Interface substitutions in a minibinder against a RelE/ParE family toxin

The target was a bacterial toxin of the RelE/ParE family, part of a type II toxin-antitoxin system.

Target sequence: MLTCAMSHEIEYFHPRILKDIEAWPESIKIDYARLIELLMDYGPDLRMPHSKAMGNGLFEIRPKGKAGIGRAFFCFMQGKRIVILHAFIKKTQSTPKKELLIARKRMKEITHG

Starting 78-residue minibinder: MSEIEKYLKLSNKELLKLGKDPEKLDELYEKLAEENPDFRAIYEEVVSKMEKKGYNVFNTVDIFSIRRKFKRILKAQQ

This is the structural model for those sequences.
Amino acid sequence: MLTCAMSHEIEYFHPRILKDIEAWPESIKIDYARLIELLMDYGPDLRMPHSKAMGNGLFEIRPKGKAGIGRAFFCFMQGKRIVILHAFIKKTQSTPKKELLIARKRMKEITHG
Amino acid sequence: MSEIEKYLKLSNKELLKLGKDPEKLDELYEKLAEENPDFRAIYEEVVSKMEKKGYNVFNTVDIFSIRRKFKRILKAQQ
């Protein structure tokens, strides 16, 4: 019997993040789901090219589709919890530094209160 | 062709589109759960987690996770 009882659990820093992801183009959402499944199965053992370490406990997945590339920043928390901190689609010239800072601020809030 | 075979043959695009109709998705899942106890177990586990997290509509990850887990169980039995 193969069950998901031993896998990691996905949480969202704020419900709006999930709502935003669900509004993503279809092709990107499908790849996001694939990457999330791998992340839940492997947890911290998931490596490049599926997951990228951003330093100081922050990680990134980059779901790719015909409509572009999504980015989702996450961290690991005790109890096999994975918290999605920030997510967006890079279709514009928005700076990665601004988005990274948002994710780092949110990670700090949940790791120390 | 069984409901299980039809479900497993859905493309990713078709499955996602079906997920945008919660009533049709619920109807399909109920039929699959009646046909297969392993599917029923996966379905109930996901619903339980959704309830704990405070939502009652399957999102994209939920929908693909259910089918992926079910495919893994079926493959392990062959």
């Amino acid at each position: 019997m193969l069950t998901c009882a031993m896998s990691h659990e996905i949480e969202y820093f704020h419900p709006r993040i999930l709502k935003d992801i669900e509004a993503w183009p279809e092709s990107i959402k499908i790849d996001y789901a694939r990457l999330i499944e791998l992340l839940m199965d492997y947890g911290p053992d998931l490596r490049m090219p599926h997951s990228k370490a951003m330093g100081n406990g922050l990680f990134e997945i980059r779901p790719k589709g015909k409509a572009g590339i999504g980015r989702a920043f996450f961290c690991f928390m005790q109890g096999k919890r994975i918290v999605i901190l920030h997510a967006f689609i890079k279709k514009t010239q928005s700076t990665p530094k601004k988005e990274l800072l948002i994710a780092r601020k949110r990670m700090k809030e949940i790791t120390h209160g | 062709m069984s409901e299980i075979e039809k479900y497993l043959k859905l493309s990713n695009k078709e499955l996602l589109k079906l997920g945008k109709d919660p009533e049709k998705l619920d109807e399909l899942y109920e039929k699959l759960a009646e046909e297969n106890p392993d599917f029923r177990a996966i379905y109930e586990e996901v619903v339980s987690k959704m309830e704990k997290k405070g939502y009652n509509v399957f999102n994209t990850v939920d929908i693909f996770s259910i089918r992926r887990k079910f495919k893994r169980i079926l493959k392990a039995q062959q």

The site on the target combined strand residues (Glu9, Ile10, Tyr12) with a helical surface, where nonpolar side chains (Leu18, Ile30, Ala33, Ile36) lay among acidic ones (Glu22, Glu26, Glu37, Asp41). The starting binder, which was the first lead, met this site with helices 2, 4 and 5 and the loop before helix 5. All structures and outcomes described here were computational predictions, and none was tested experimentally.

1. The binder was altered by Arg68Phe in helix 5, and its predicted grip on the target was greatly loosened. Arg68 had rested against target Glu37 and formed salt bridges with both Glu37 and Asp41, whereas the variant could not be placed reliably. A neutral ring cannot pair with these carboxylates, which probably accounted for the loss.

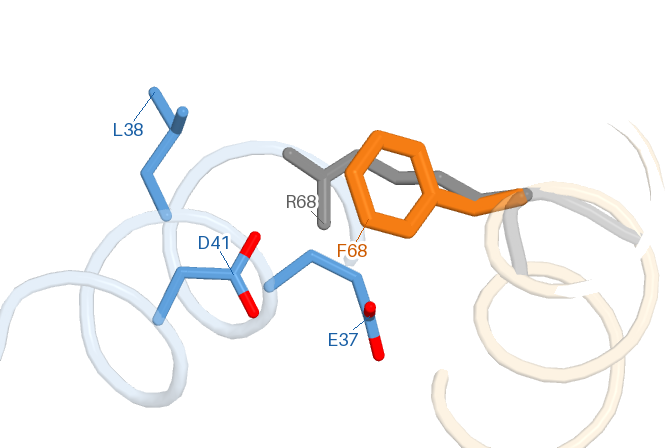
Arg68Phe overlaid on the lead's pose near target Glu37, Leu38 and Asp41, with the old side chain gray, the new one orange and target residues blue. The close-ups each come from a single predicted structure, whose polar contacts are dashed; the text counts only contacts that most of the models share.

2. The Phe64Val variant was predicted to be a worse binder than the current lead. In helix 5, Phe64 had covered target Ile30 and Ala33; with valine, the binding mode became uncertain. The shorter side chain may have been unable to reach across this nonpolar patch.

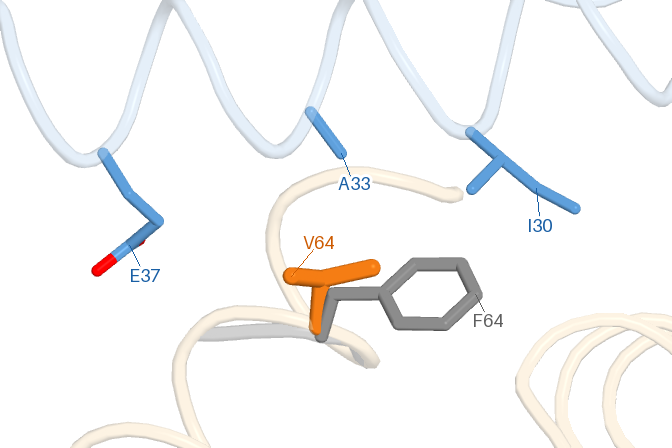
Phe64Val overlaid on the lead's pose, with target Ile30, Ala33 and Glu37.

3. Leu16Val/Lys17Glu/Val57Leu/Arg68His, when placed in the current lead, shifted predicted binding very unfavorably. No dependable complex emerged. Leu16 in helix 2 had lain against target Glu26 and Ile30, while binder Lys17 and loop residue Val57 had lacked stable partners. Losing the Arg68 salt bridges was a plausible cause, though it could not be separated from the other changes.

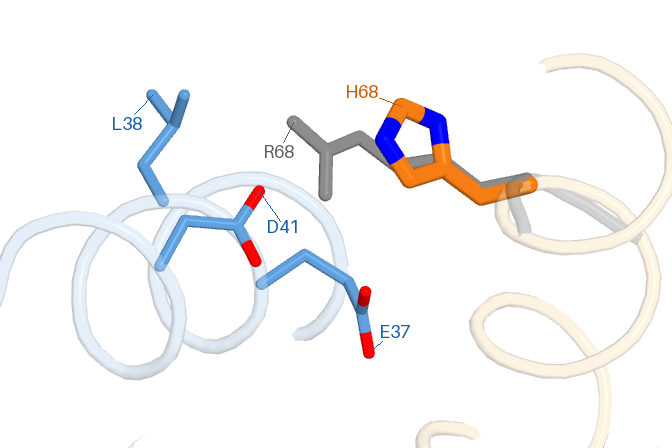
Arg68His superimposed on the lead's pose, beside target Glu37, Leu38 and Asp41.

4. Once Asn59Ile/Phe64Tyr/Arg72Lys/Ile73Val was made, the modelled interaction was severely undermined. Loop residue Asn59 had touched target Leu18 and Glu22, and Arg72 in helix 5 had paired with target Asp41; Ile73 had no persistent contact. The variant's placement was unresolved. An added hydroxyl at binder position 64 may have suited the nonpolar patch poorly, but no substitution could be singled out.

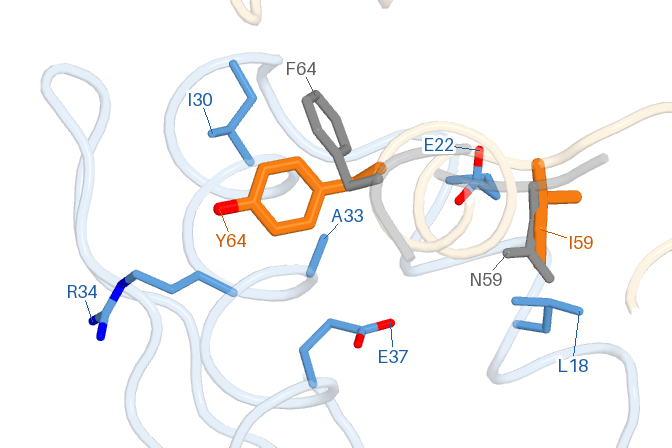
Phe64Tyr and Asn59Ile, with target Leu18, Glu22, Ile30 and Ala33.

5. Under Lys13Asn, the predicted interaction was essentially unaffected, and the lead was retained. Lys13 in helix 2 had leaned on target Glu26, whereas asparagine only grazed Glu26 and Ile30. The lysine's contact therefore appeared dispensable.

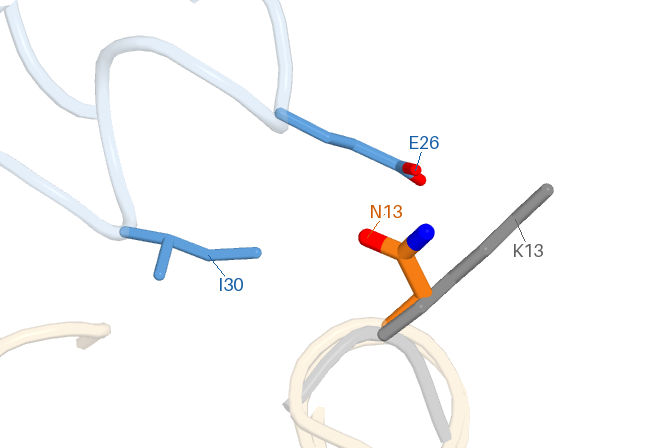
Lys13Asn beside target Glu26 and Ile30.

6. Predicted engagement of the target by the Lys69Val variant waned sharply. Lys69 in helix 5 had only brushed target Glu37, yet the variant had no well-defined bound position. So marginal a contact did not explain the result.

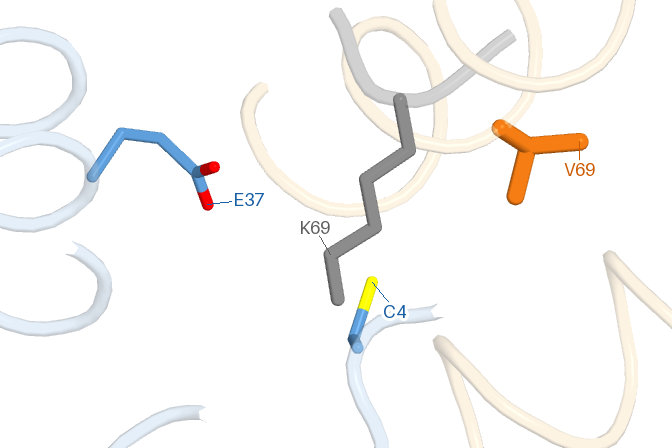
Lys69Val overlaid on the lead's pose, with target Cys4 and Glu37.

7. The binder was altered by Ile73Val, which left its computed grip about as it was, and the change was not kept. Neither side chain at this helix 5 position held a steady contact with the target, suggesting that the loss in round 4 involved the other substitutions.

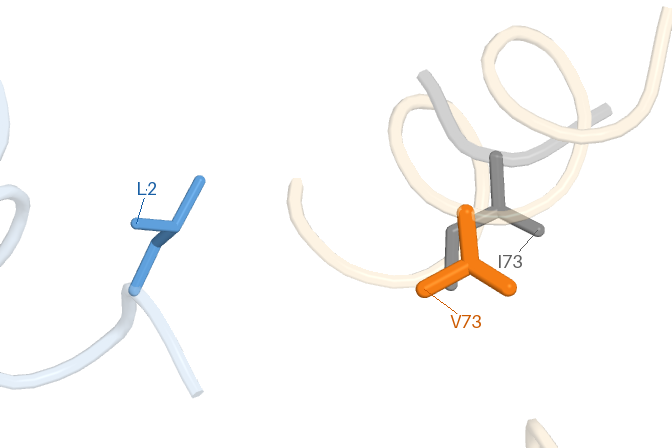
Ile73Val near target Leu2.

8. The Lys13Glu variant was predicted to be a better binder and became the current lead. The lysine's packing against target Glu26 gave way to a glancing contact with Ile30, and binder Asn59 lost its contact with target Leu18. These changes did not explain the gain, nor would simple charge complementarity favor a glutamate near an acidic residue.

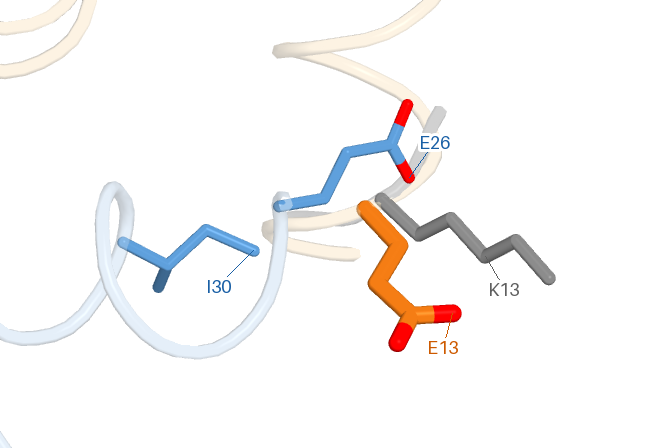
Lys13Glu beside target Glu26 and Ile30.

9. Glu13Ile/Leu16Lys/Asn59Arg/Thr60Val, introduced into the current lead, shifted modelled binding far for the worse. Thr60, at the start of helix 5, had hydrogen-bonded to target Glu22 through both backbone and side chain while resting on target Lys29. The variant gave no trustworthy arrangement. Removing that hydroxyl, or putting a charge where Leu16 had met target Ile30, may have contributed.

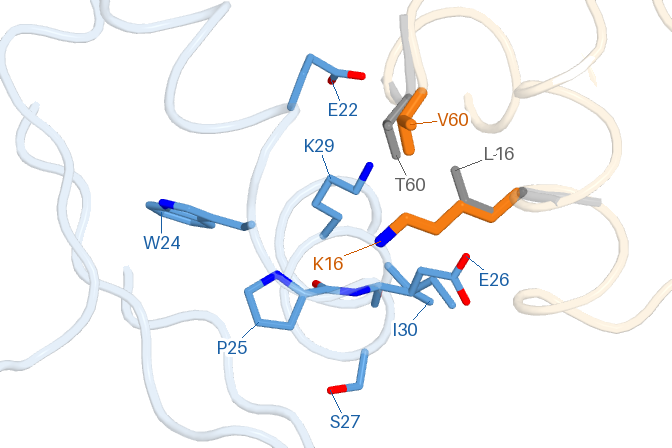
Thr60Val and Leu16Lys overlaid on the lead's pose, with target Glu22, Glu26, Lys29 and Ile30.

10. Once Lys52Arg was made, the predicted interaction was preserved at about the level of the current lead, which stayed in place. Unlike the lysine, Arg52 in helix 4 formed a salt bridge with target Glu9, but binder Lys49 lost its own bridge to that residue. One ion pair had apparently been traded for another.

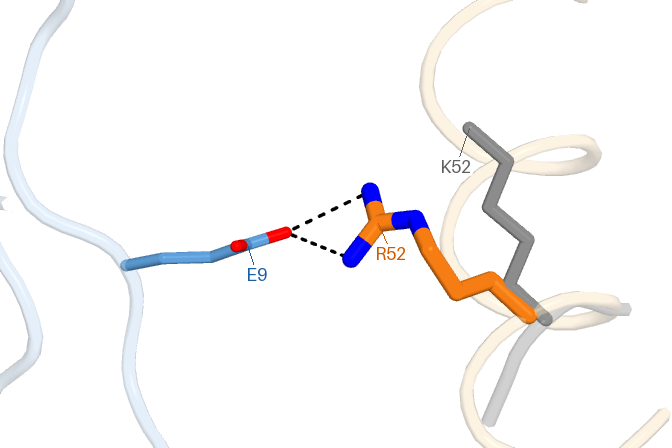
Lys52Arg with target Glu9.

11. Under Lys69Leu, interaction with the target was predicted to be strongly disfavored. Lys69 had no lasting target contact in the current lead, and the variant could not be positioned with confidence. The contacts again offered no explanation.

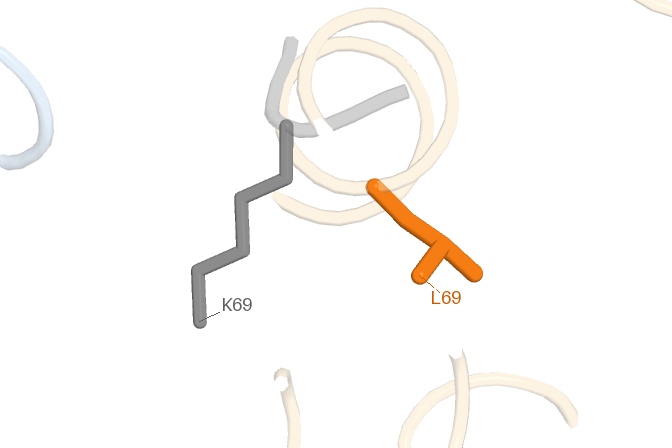
Lys69Leu overlaid on the lead's pose, with no target residue close enough to draw.

12. Computed engagement by the Thr60Tyr/Phe64Leu/Ser65Pro/Arg68Tyr variant fell steeply. The original helix 5 residues had made contacts spanning target Glu22, Ile30, Glu37 and Asp41, including a backbone hydrogen bond from Ser65 to target Glu37, and no reliable complex remained. Proline lacks a backbone amide hydrogen and tends to distort helices, but it was only one possible cause.

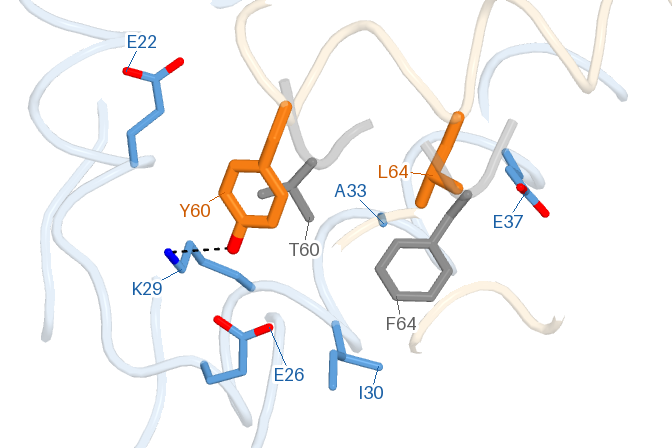
Thr60Tyr and Phe64Leu, with target Glu22, Lys29, Ile30 and Ala33.

13. The binder was altered by Lys53Ile in helix 4, and its predicted hold was greatly weakened. Lys53 had hydrogen-bonded to the backbone of target Ile10, whereas isoleucine, whose side chain has no donor, found no stable partner. New packing elsewhere on target Leu18 and Ile30 did not compensate, suggesting that the polar link to the strand mattered.

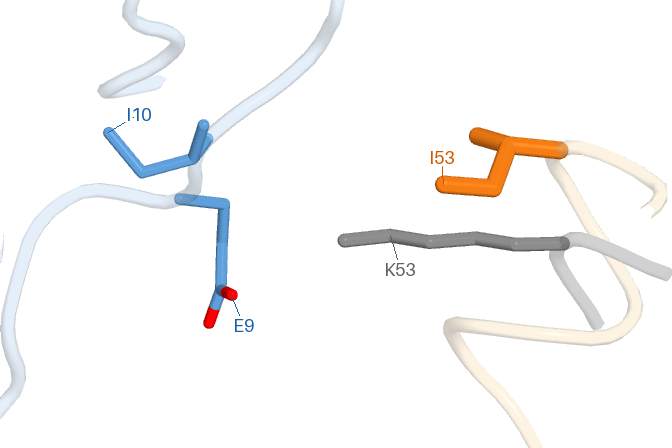
Lys53Ile beside target Glu9 and Ile10.

14. The Lys17Asn/Thr60Phe/Val61Tyr/Arg68Tyr variant was modelled as a worse binder than the current lead. The binder shifted: Val61 had sat against target Tyr32, Ala33 and Ile36, but Tyr61 met Ile10, Tyr12 and Leu18 instead. Phe60 packed more widely but kept only the backbone hydrogen bond to target Glu22, and Tyr68 hydrogen-bonded to target Asp41 in place of the salt bridges. Asn17 only skimmed target Glu26, where the lysine had packed, and binder Asn12, Lys49 and Lys53 lost contacts. The aromatic packing seemingly did not repay what it displaced.

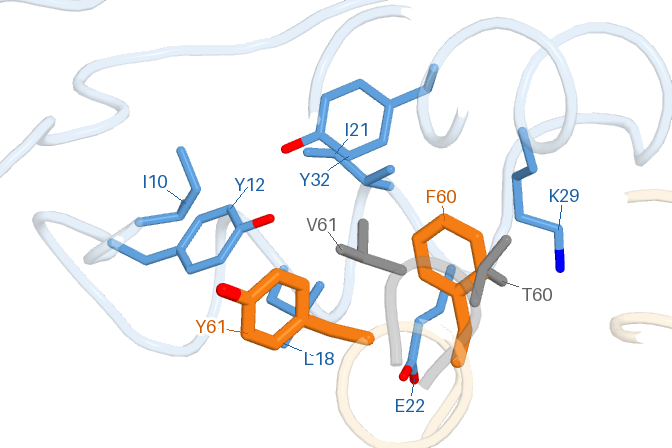
Thr60Phe and Val61Tyr, with target Ile10, Tyr12, Leu18, Glu22 and Tyr32.

15. Asn12Ala/Lys49His/Lys53Glu/Phe64Ser, when placed in the current lead, moved predicted binding in a strongly unfavorable direction. Asn12 and Phe64 had shared target Ile30, while the lysines had held target Glu9 and Ile10. The variant's bound geometry was uncertain. Repulsion between Glu53 and target Glu9, and loss of the aromatic ring, were both possible contributors.

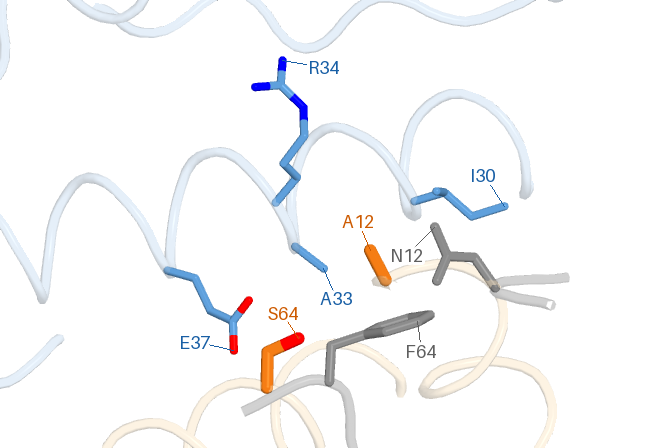
Phe64Ser and Asn12Ala, with target Ile30, Ala33, Arg34 and Glu37.

16. Once Lys17Arg/Asp26Arg/Ala41Glu/Ser65Thr was made, the predicted interaction was greatly strengthened, and this variant became the current lead. Arg17 in helix 2 kept the lysine's packing against target Glu26 and added a salt bridge, while Thr65 retained the backbone hydrogen bond to target Glu37. Binder positions 26 (helix 3) and 41 (helix 4) had no steady target contact before or after. Binder Glu13 and Asn59 gained packing on target Ile30 and Leu18, respectively, as they had without improvement in rounds 10 and 13. The new salt bridge was a reasonable explanation, but no variant isolated it.

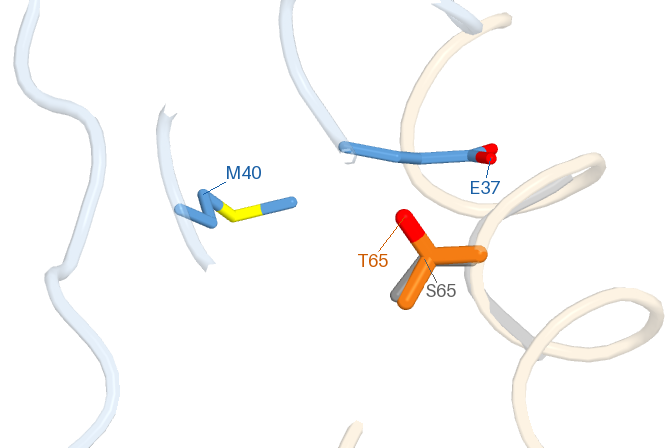
Ser65Thr beside target Glu37 and Met40.

17. Under Lys69Leu, now made in the new lead, the predicted interaction was largely unaffected, and the substitution was not adopted. The lysine had lacked a stable partner, and leucine only grazed target Leu2 and Cys4. The contrast with round 11 suggested that tolerance here depended on the rest of the binder.

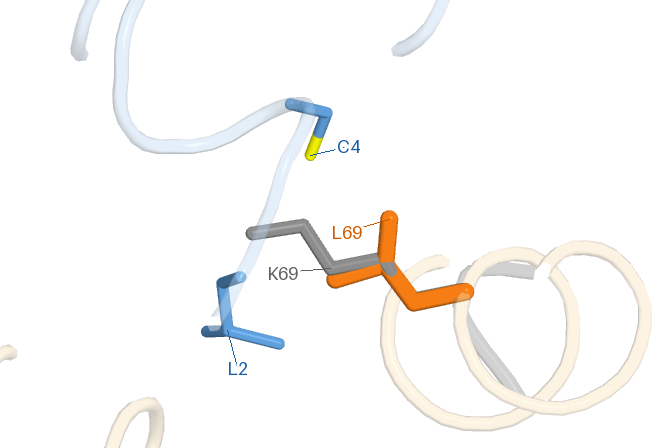
Lys69Leu near target Leu2 and Cys4.

The best design was that of round 16, carrying Lys13Glu/Lys17Arg/Asp26Arg/Ala41Glu/Ser65Thr. It was predicted to bind far better than the starting design, with a confidently modelled interface.

Final sequence: MSEIEKYLKLSNEELLRLGKDPEKLRELYEKLAEENPDFREIYEEVVSKMEKKGYNVFNTVDIFTIRRKFKRILKAQQ

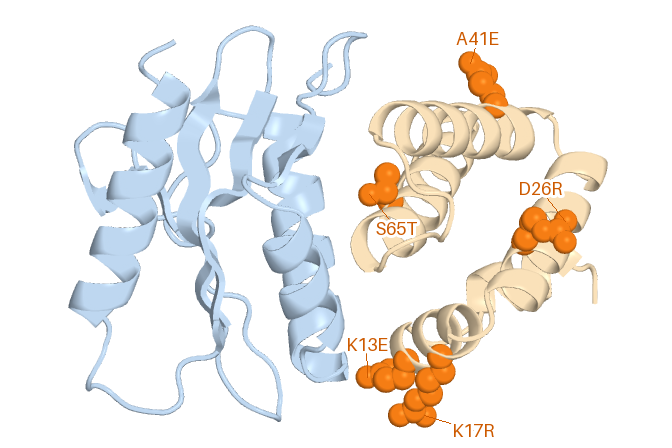
The final complex, with the target pale blue, the binder pale orange and side chains that differ from the start as orange spheres.

Overall, the predictions favored a binder that combined nonpolar packing with basic side chains facing the target's acids. Single substitutions gave the clearest support to an arginine at binder position 68 for target Glu37 and Asp41, a lysine at 53 for the backbone of target Ile10, and a phenylalanine at 64 for target Ile30 and Ala33. Less direct evidence supported a hydroxyl at Thr60 for target Glu22, compact Val61 against target Tyr32, Ala33 and Ile36, and Leu16 against target Ile30. Salt bridges completed the final interface, from binder Arg17 and Lys20 to target Glu26, Lys49 to target Glu9, and Arg72 to target Asp41. Glu13 was favored on its own, and the round 16 substitutions as a group. The predictions disfavored replacing Lys53 or Arg68 with nonpolar residues, shrinking Phe64, and loading helix 5 with additional aromatic rings. A nonpolar replacement for Lys69 was tolerated only in the final design and brought no predicted gain.